Scientist: Our target is a HicB-like antitoxin domain-containing protein from Candidatus Nomurabacteria, possibly shown as just one domain. HicB antitoxins are known for neutralising HicA toxins. The binder is a nanobody, and both chains are numbered sequentially from their first residue.

Target sequence: MSKKHSKINQIFTVVFRGEPEGGFTVYAPELPGCISYGKTLKKAQSMIREAIAGYLEVYESQGKKSISTPDSFISTIDISRKEYA

Starting nanobody, our first template: QVQLVESGGGSVQAGGSLRLSCAASGTTSSIKGYGWFRQAPGKEREGVAALFVPRGTTYYADSVKGRFTVSLDNAKNTVYLQMNSLKPEDTALYYCAATNRGYLLFGGELYYDYWGQGTQVTVSA

Predicted starting complex, target first:
Amino acid sequence: MSKKHSKINQIFTVVFRGEPEGGFTVYAPELPGCISYGKTLKKAQSMIREAIAGYLEVYESQGKKSISTPDSFISTIDISRKEYA
Amino acid sequence: QVQLVESGGGSVQAGGSLRLSCAASGTTSSIKGYGWFRQAPGKEREGVAALFVPRGTTYYADSVKGRFTVSLDNAKNTVYLQMNSLKPEDTALYYCAATNRGYLLFGGELYYDYWGQGTQVTVSA
Repeated sequence: MSKKHSKINQIFTVVFRGEPEGGFTVYAPELPGCISYGKTLKKAQSMIREAIAGYLEVYESQGKKSISTPDSFISTIDISRKEYA
Repeated sequence: QVQLVESGGGSVQAGGSLRLSCAASGTTSSIKGYGWFRQAPGKEREGVAALFVPRGTTYYADSVKGRFTVSLDNAKNTVYLQMNSLKPEDTALYYCAATNRGYLLFGGELYYDYWGQGTQVTVSA
């Protein structure tokens, strides 16, 4: 049982996509093959958090150190759904 | 309470094609993702392809990208792996796996709860 990210402070970008049938798919572009689904934003966020933790556990079990992402920018973008492009 | 049965394995010469099938039965409506894994002699089992059911998103190992295609037939509860341009290094025991978790991890075999018994693929030079 590993502690959730307490050993490594890492920020991962996640992309939420609303589905036509409802709910959200969430993936982490920096972590290929890490994807989740939830009926609400909160559930989808919970699932991707769990998926990212699992991804990191697999990555470390393969003898690799913590993930370094030098080939991408991490940015915060404040996007209001009330503001159109 | 999900059972997976693979079929379609066999022998083929390099450059050939095979299509593997994985028939799912039981509580299949709960499946959120499918994965194909393979284990070559003397090597660790590795992820080959995966399909996330809610969106149909697919993932592939770099070694098979462009040659293999995973797809799902929901009416038959069957996932397929179309393998084209086969190489001797594709020789392995191929497994179908499934998860009913709210997420999918490509290549993370401990995060797949259901497994088939495997089907052998042999590619001769």

Where on the target does the nanobody sit?

Colleague: On a strand and the helices beside it. The strand side runs from the target's Gly33 through Cys34, Ile35 and Ser36 to Tyr37, and the helical side includes Glu50, Ala51, Gly54, Tyr55, Glu57 and Val58. Two nanobody loops do the work. In CDR2, Phe52, Pro54, Thr57 and Tyr59 lie along the strand, while Arg55 reaches the target's Arg17, Glu19 and Thr25. In CDR3, the backbones of Gly102, Leu104 and Phe106 hydrogen-bond with the backbones of the target's Tyr37, Ile35 and Gly33. The side chains of Tyr103, Leu105 and Tyr111 cover the helices.

Scientist: How firm is the evidence?

Colleague: All the structures here, and every gain, loss or null effect, are computed estimates, not measurements.

Scientist: The first round takes CDR3 residue 103 and makes the substitution Tyr103Lys. What happens?

Colleague: It is predicted to be severely damaging, so the template stays as it is. Tyr103 rests against the target's Ser36, Glu50 and Ala51 and hydrogen-bonds to Glu50. Lysine's position can't be modelled dependably. Its positive charge might have suited Glu50, but it has no aromatic ring, which probably costs more than the charge offers.

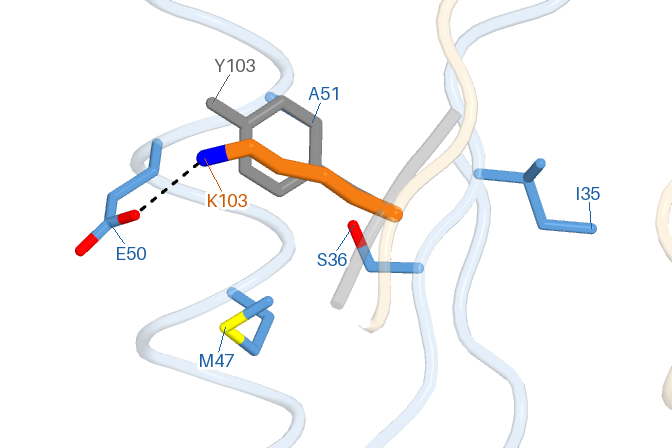
Close-up of Tyr103Lys, with the old side chain in gray, the new one in orange and target residues Ile35, Ser36, Met47, Glu50 and Ala51 in blue. These views use one predicted model apiece and draw its polar contacts as dashes; only those that persist from model to model count as bonds in the text.

Scientist: Next door, what does Leu104Gly do?

Colleague: Predicted affinity falls steeply, and the substitution is dropped. Leu104 covers the target's Ile35 with its side chain, and its backbone hydrogen-bonds with the backbone of that same residue. Glycine has no side chain to offer Ile35, and the model gives no trustworthy placement for it. Losing that greasy contact is the likely problem.

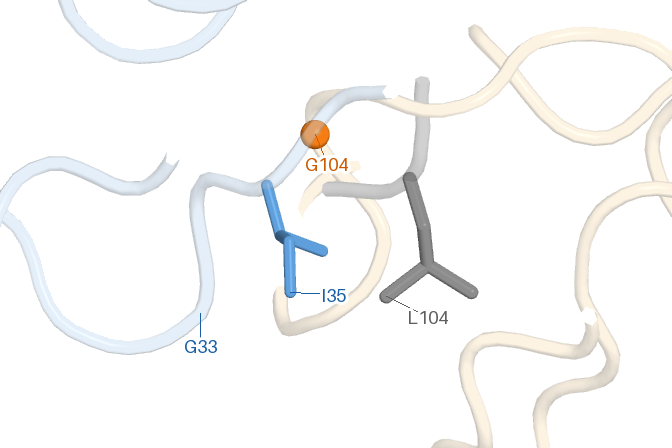
Close-up of Leu104Gly, with the variant laid onto the earlier design's pose, near target residues Gly33 and Ile35.

Scientist: Back at position 103, the round tries Tyr103Trp, another aromatic.

Colleague: Also predicted to be strongly damaging, so tyrosine stays. The contacts don't show why. Tryptophan keeps Ser36, Glu50 and Ala51 on the target, keeps the hydrogen bond to Glu50, and even adds Met47. Its larger ring system may simply fit this spot poorly, but that is a guess.

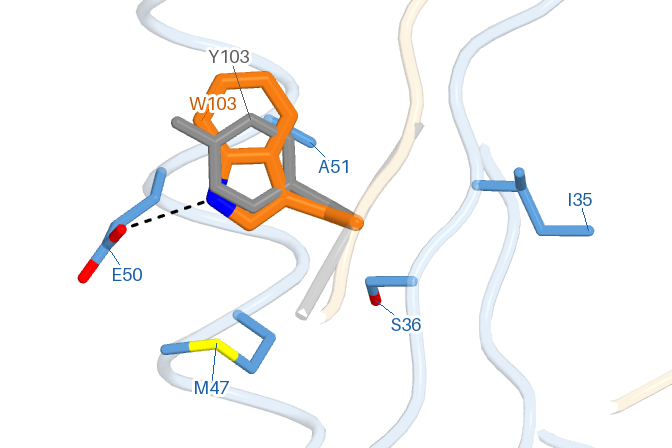
Close-up of Tyr103Trp, with target residues Ile35, Ser36, Met47, Glu50 and Ala51.

Scientist: Then over to CDR2, with Tyr59Lys.

Colleague: Predicted affinity drops heavily, and the template is unchanged. Tyr59 lies over the target's Gly33 and Ile35. Lysine there has no settled position in the model. A charged, flexible chain is probably a poor stand-in for an aromatic ring beside an oily isoleucine.

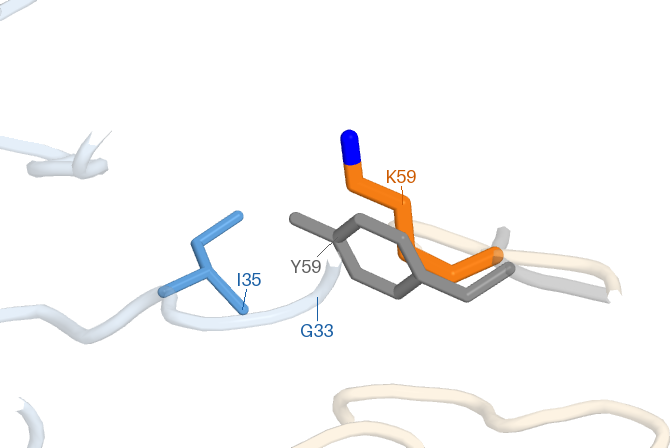
Close-up of Tyr59Lys, with target residues Gly33 and Ile35.

Scientist: Position 103 once more, now as Tyr103Leu?

Colleague: That is predicted to be badly damaging, and it isn't kept. Leucine still touches the target's Ser36, Glu50 and Ala51, and gains Met47, but it can't hydrogen-bond to Glu50 through its side chain. Elsewhere, the nanobody's Tyr111 loses its hydrogen bond to Glu57 and its contact with Val58. The likeliest reading is that an oily side chain alone can't replace tyrosine's mix of ring and hydroxyl.

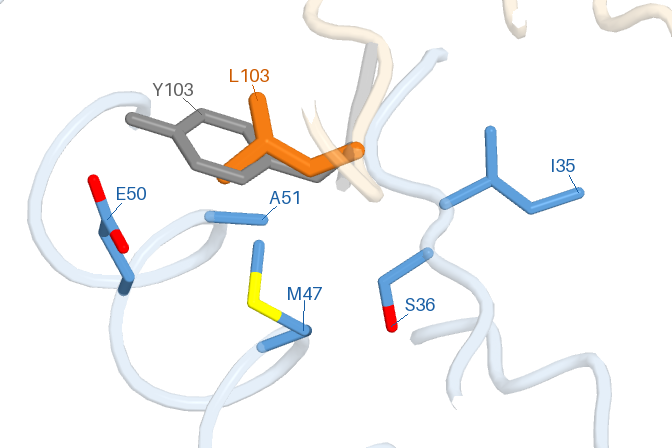
Close-up of Tyr103Leu, with target residues Ile35, Ser36, Met47, Glu50 and Ala51.

Scientist: Further along CDR3 is Gly108. What about Gly108Pro?

Colleague: Strongly damaging, according to the prediction, so glycine remains. Gly108 only grazes the target's Val58, so little direct contact is at stake. The model can't settle on a position for the proline. Glycine is the most flexible residue and proline the most rigid, so the loop may no longer take the shape it needs.

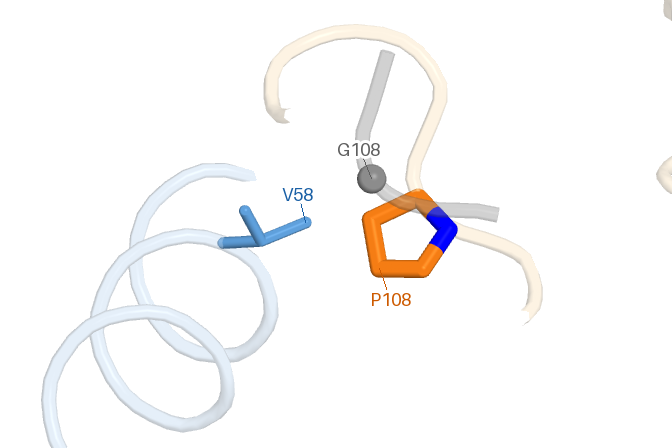
Close-up of Gly108Pro, with target residue Val58.

Scientist: And at the same place, Gly108Asn?

Colleague: Predicted affinity falls, clearly though less drastically than with proline, and the template holds. Asparagine makes a fuller contact with the target's Val58, but the nanobody's Tyr111 loses its own contact there. A polar side chain seems to have taken the place of an aromatic one against an oily residue, which is probably a bad trade.

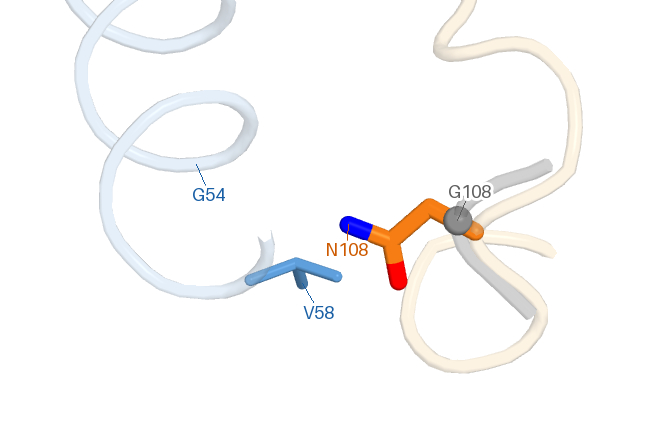
Close-up of Gly108Asn, with target residues Gly54 and Val58.

Scientist: Now the start of CDR3, with Asn100Asp.

Colleague: This one is predicted to be advantageous, and Asp100 goes into the template. The contacts offer no explanation: neither asparagine nor aspartate touches the target steadily. The substitution adds a negative charge at similar size, but how that helps is unclear.

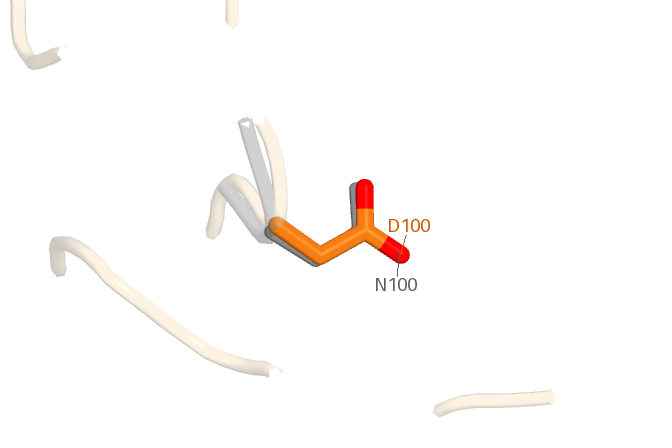
Close-up of Asn100Asp, where no target residue is close enough to be drawn.

Scientist: With Asp100 in place, the next round brings Tyr111Pro.

Colleague: Predicted to be severely damaging, so Tyr111 stays. The tyrosine sits against the target's Gly54 and Val58 and hydrogen-bonds to Glu57. Proline keeps no steady contact with the target, and the nanobody's Leu104 also loses its side-chain contact with Ile35. Proline has neither an aromatic ring nor a hydroxyl, which probably accounts for much of the loss.

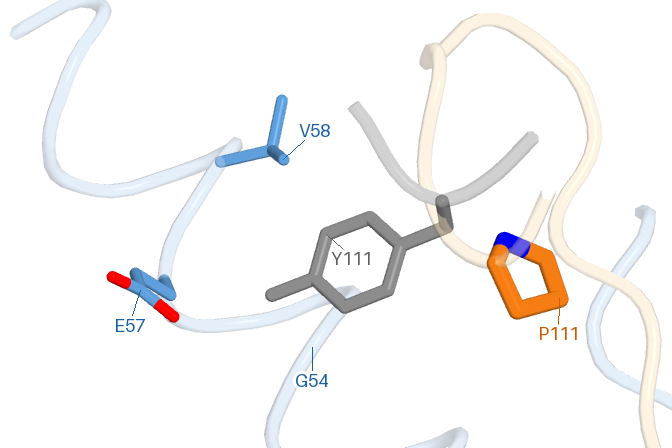
Close-up of Tyr111Pro, with target residues Gly54, Glu57 and Val58.

Scientist: Tyr103Lys comes round again, this time on the template carrying Asp100. Does the new background matter?

Colleague: Not for this substitution: predicted affinity again falls a long way, and the template is kept. As before, tyrosine's contacts with the target's Ser36, Glu50 and Ala51 give way to a lysine with no reliable position. The need for an aromatic residue here seems not to depend on residue 100.

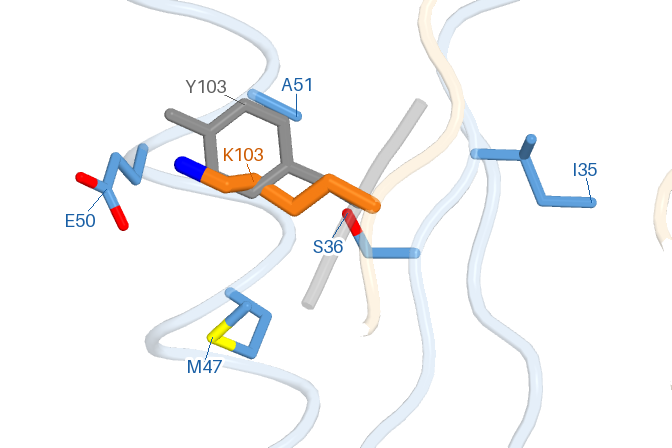
Close-up of Tyr103Lys on the template with Asp100, with target residues Ile35, Ser36, Met47, Glu50 and Ala51.

Scientist: What about Phe106Tyr, which adds only a hydroxyl?

Colleague: It is predicted to be highly damaging, and phenylalanine stays. At residue 106 itself nothing visible changes: the side chain still lies on the target's Gly33, and the backbone hydrogen bond with Gly33 survives. Away from it, the nanobody's Tyr103 loses its hydrogen bond to Glu50. The extra polar group may be unwelcome here, though the contacts don't prove it.

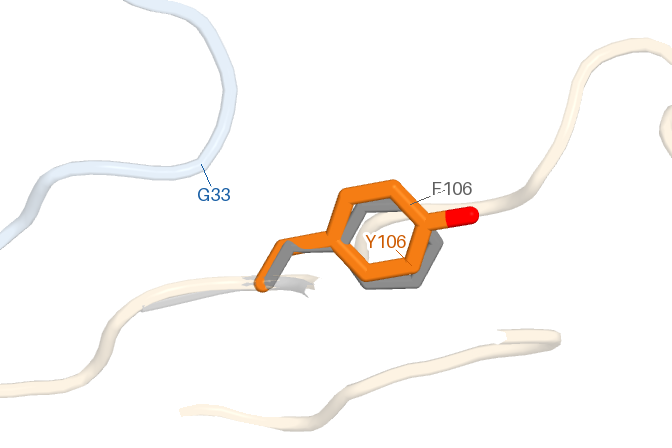
Close-up of Phe106Tyr, with target residue Gly33.

Scientist: In CDR2 again, Tyr59His?

Colleague: Predicted affinity falls far, and the template doesn't change. Histidine keeps the target's Gly33 but swaps Ile35 for Pro32. It is smaller and more polar than tyrosine, so it probably covers the oily Ile35 less well, which also fits the failure of lysine here.

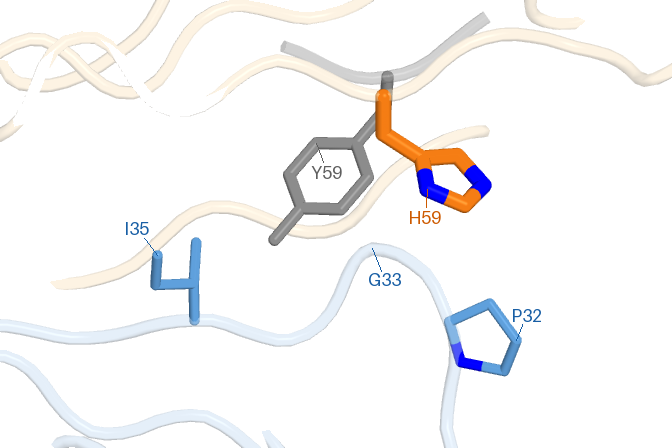
Close-up of Tyr59His, with target residues Pro32, Gly33 and Ile35.

Scientist: Gly102 has no side chain at all. What does Gly102Lys do?

Colleague: Strong damage is predicted, so the glycine is retained. Gly102 contributes through its backbone, which hydrogen-bonds with the backbone of the target's Tyr37. With lysine, the model no longer places this residue with any certainty. A long, charged side chain is probably too much for a spot that held none.

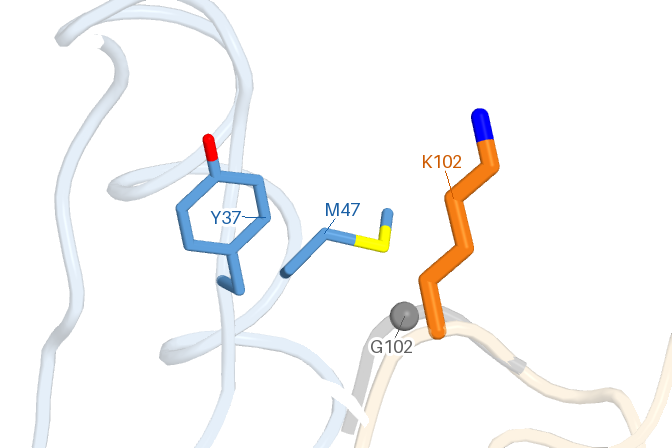
Close-up of Gly102Lys, with target residues Tyr37 and Met47.

Scientist: And Phe106Asn?

Colleague: That is predicted to be very damaging as well, and the template stands. Phe106 offers its ring to the target's Gly33 as well as its backbone hydrogen bond. Asparagine has no dependable placement. It is small and polar where the template has a large, oily ring, and tyrosine's result also hints that polarity is unwelcome here.

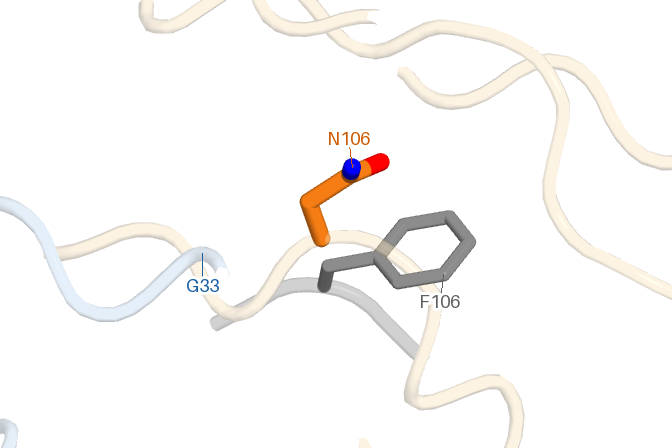
Close-up of Phe106Asn, with target residue Gly33.

Scientist: Next is Thr57Leu, in CDR2.

Colleague: Predicted affinity falls sharply, and threonine is kept. Thr57 rests on the target's Ile35, whereas leucine scarcely reaches it. Leucine is oily enough to suit an isoleucine, so its size or shape is the likelier problem.

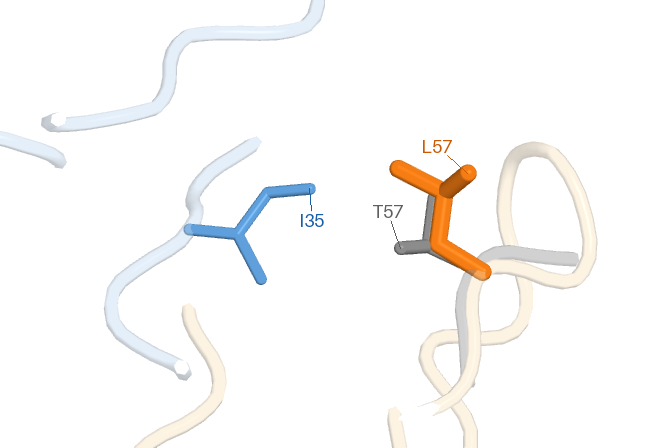
Close-up of Thr57Leu, with target residue Ile35.

Scientist: Arg55 has charged neighbours on the target. What follows from Arg55Gly?

Colleague: Predicted affinity rises, and Gly55 joins Asp100 in the template. Arg55 touches the target's Arg17, Glu19 and Thr25. It forms a salt bridge with Glu19 but also puts its positive charge close to that of Arg17. Glycine just brushes Glu19, and the nanobody's Tyr103 loses its hydrogen bond to Glu50. Relief from the clash of like charges may outweigh what is given up.

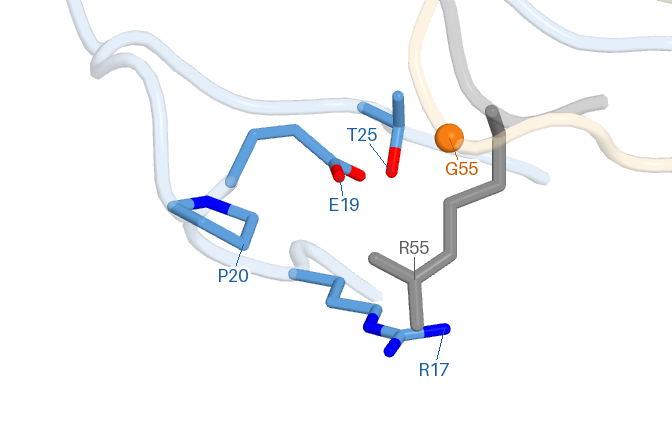
Close-up of Arg55Gly, with target residues Arg17, Glu19, Pro20 and Thr25.

Scientist: On that template, how does Thr57Ile do?

Colleague: It is predicted to be tolerated, with affinity about level, so the template keeps threonine. Both residues lie against the target's Ile35. Isoleucine, like threonine, branches right next to the backbone, and leucine doesn't, which may be why isoleucine keeps the contact that leucine mostly loses.

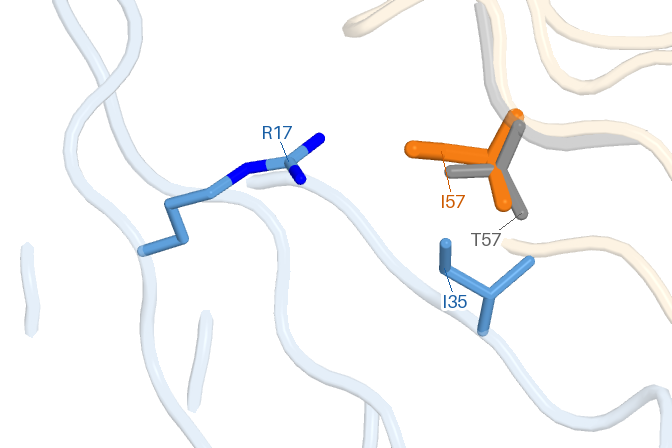
Close-up of Thr57Ile, with target residues Arg17 and Ile35.

Scientist: Which design comes out best overall?

Colleague: The template with Asn100Asp and Arg55Gly, which is predicted to bind better than the starting nanobody.

Final design: QVQLVESGGGSVQAGGSLRLSCAASGTTSSIKGYGWFRQAPGKEREGVAALFVPGGTTYYADSVKGRFTVSLDNAKNTVYLQMNSLKPEDTALYYCAATDRGYLLFGGELYYDYWGQGTQVTVSA

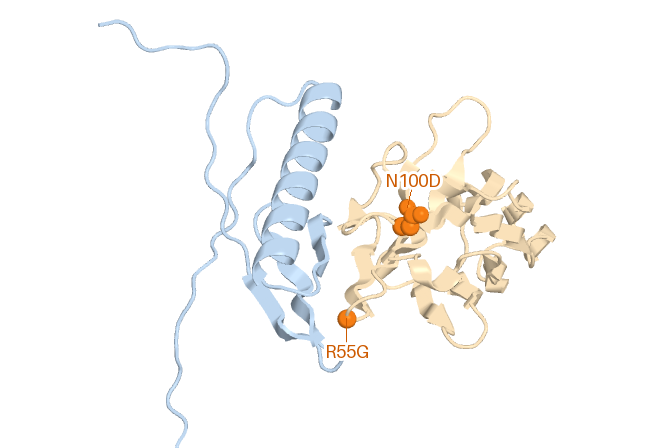
The whole final complex, with the target in pale blue, the nanobody in pale orange and the side chains that differ from the start as orange spheres.

Scientist: So what does this target want from a binder?

Colleague: The predictions favor an oily and aromatic surface along the target's strand, with tyrosines over its helices. At 103, tyrosine beats lysine, tryptophan and leucine, so neither an aromatic ring nor oiliness is enough by itself. Its hydrogen bond to Glu50 isn't decisive either: tryptophan keeps it and does badly, while the final design lacks it. Tyr111 looks valuable for contacting Gly54 and Val58 and hydrogen-bonding to Glu57, though only proline was tried against it.

Scientist: And along the strand?

Colleague: Tyr59 should stay aromatic and able to cover Ile35, since lysine and histidine both fail there. Position 106 favors phenylalanine, without added polarity. Leu104 appears to need its oily side chain, though glycine is the only test. Position 57 accepts threonine or isoleucine, but not leucine. Phe52, Pro54 and Leu105 also touch the target, but no round tests them.

Scientist: What should a designer avoid?

Colleague: Lysine at 59, 102 or 103, and side chains in place of the glycines at 102 and 108, at least those tried. A positive charge at 55, near the target's Arg17, also looks unhelpful, and glycine is the better choice there. Aspartate at 100 is favored too, but with no contact to explain it, that is a result to use and not yet a rule to generalise.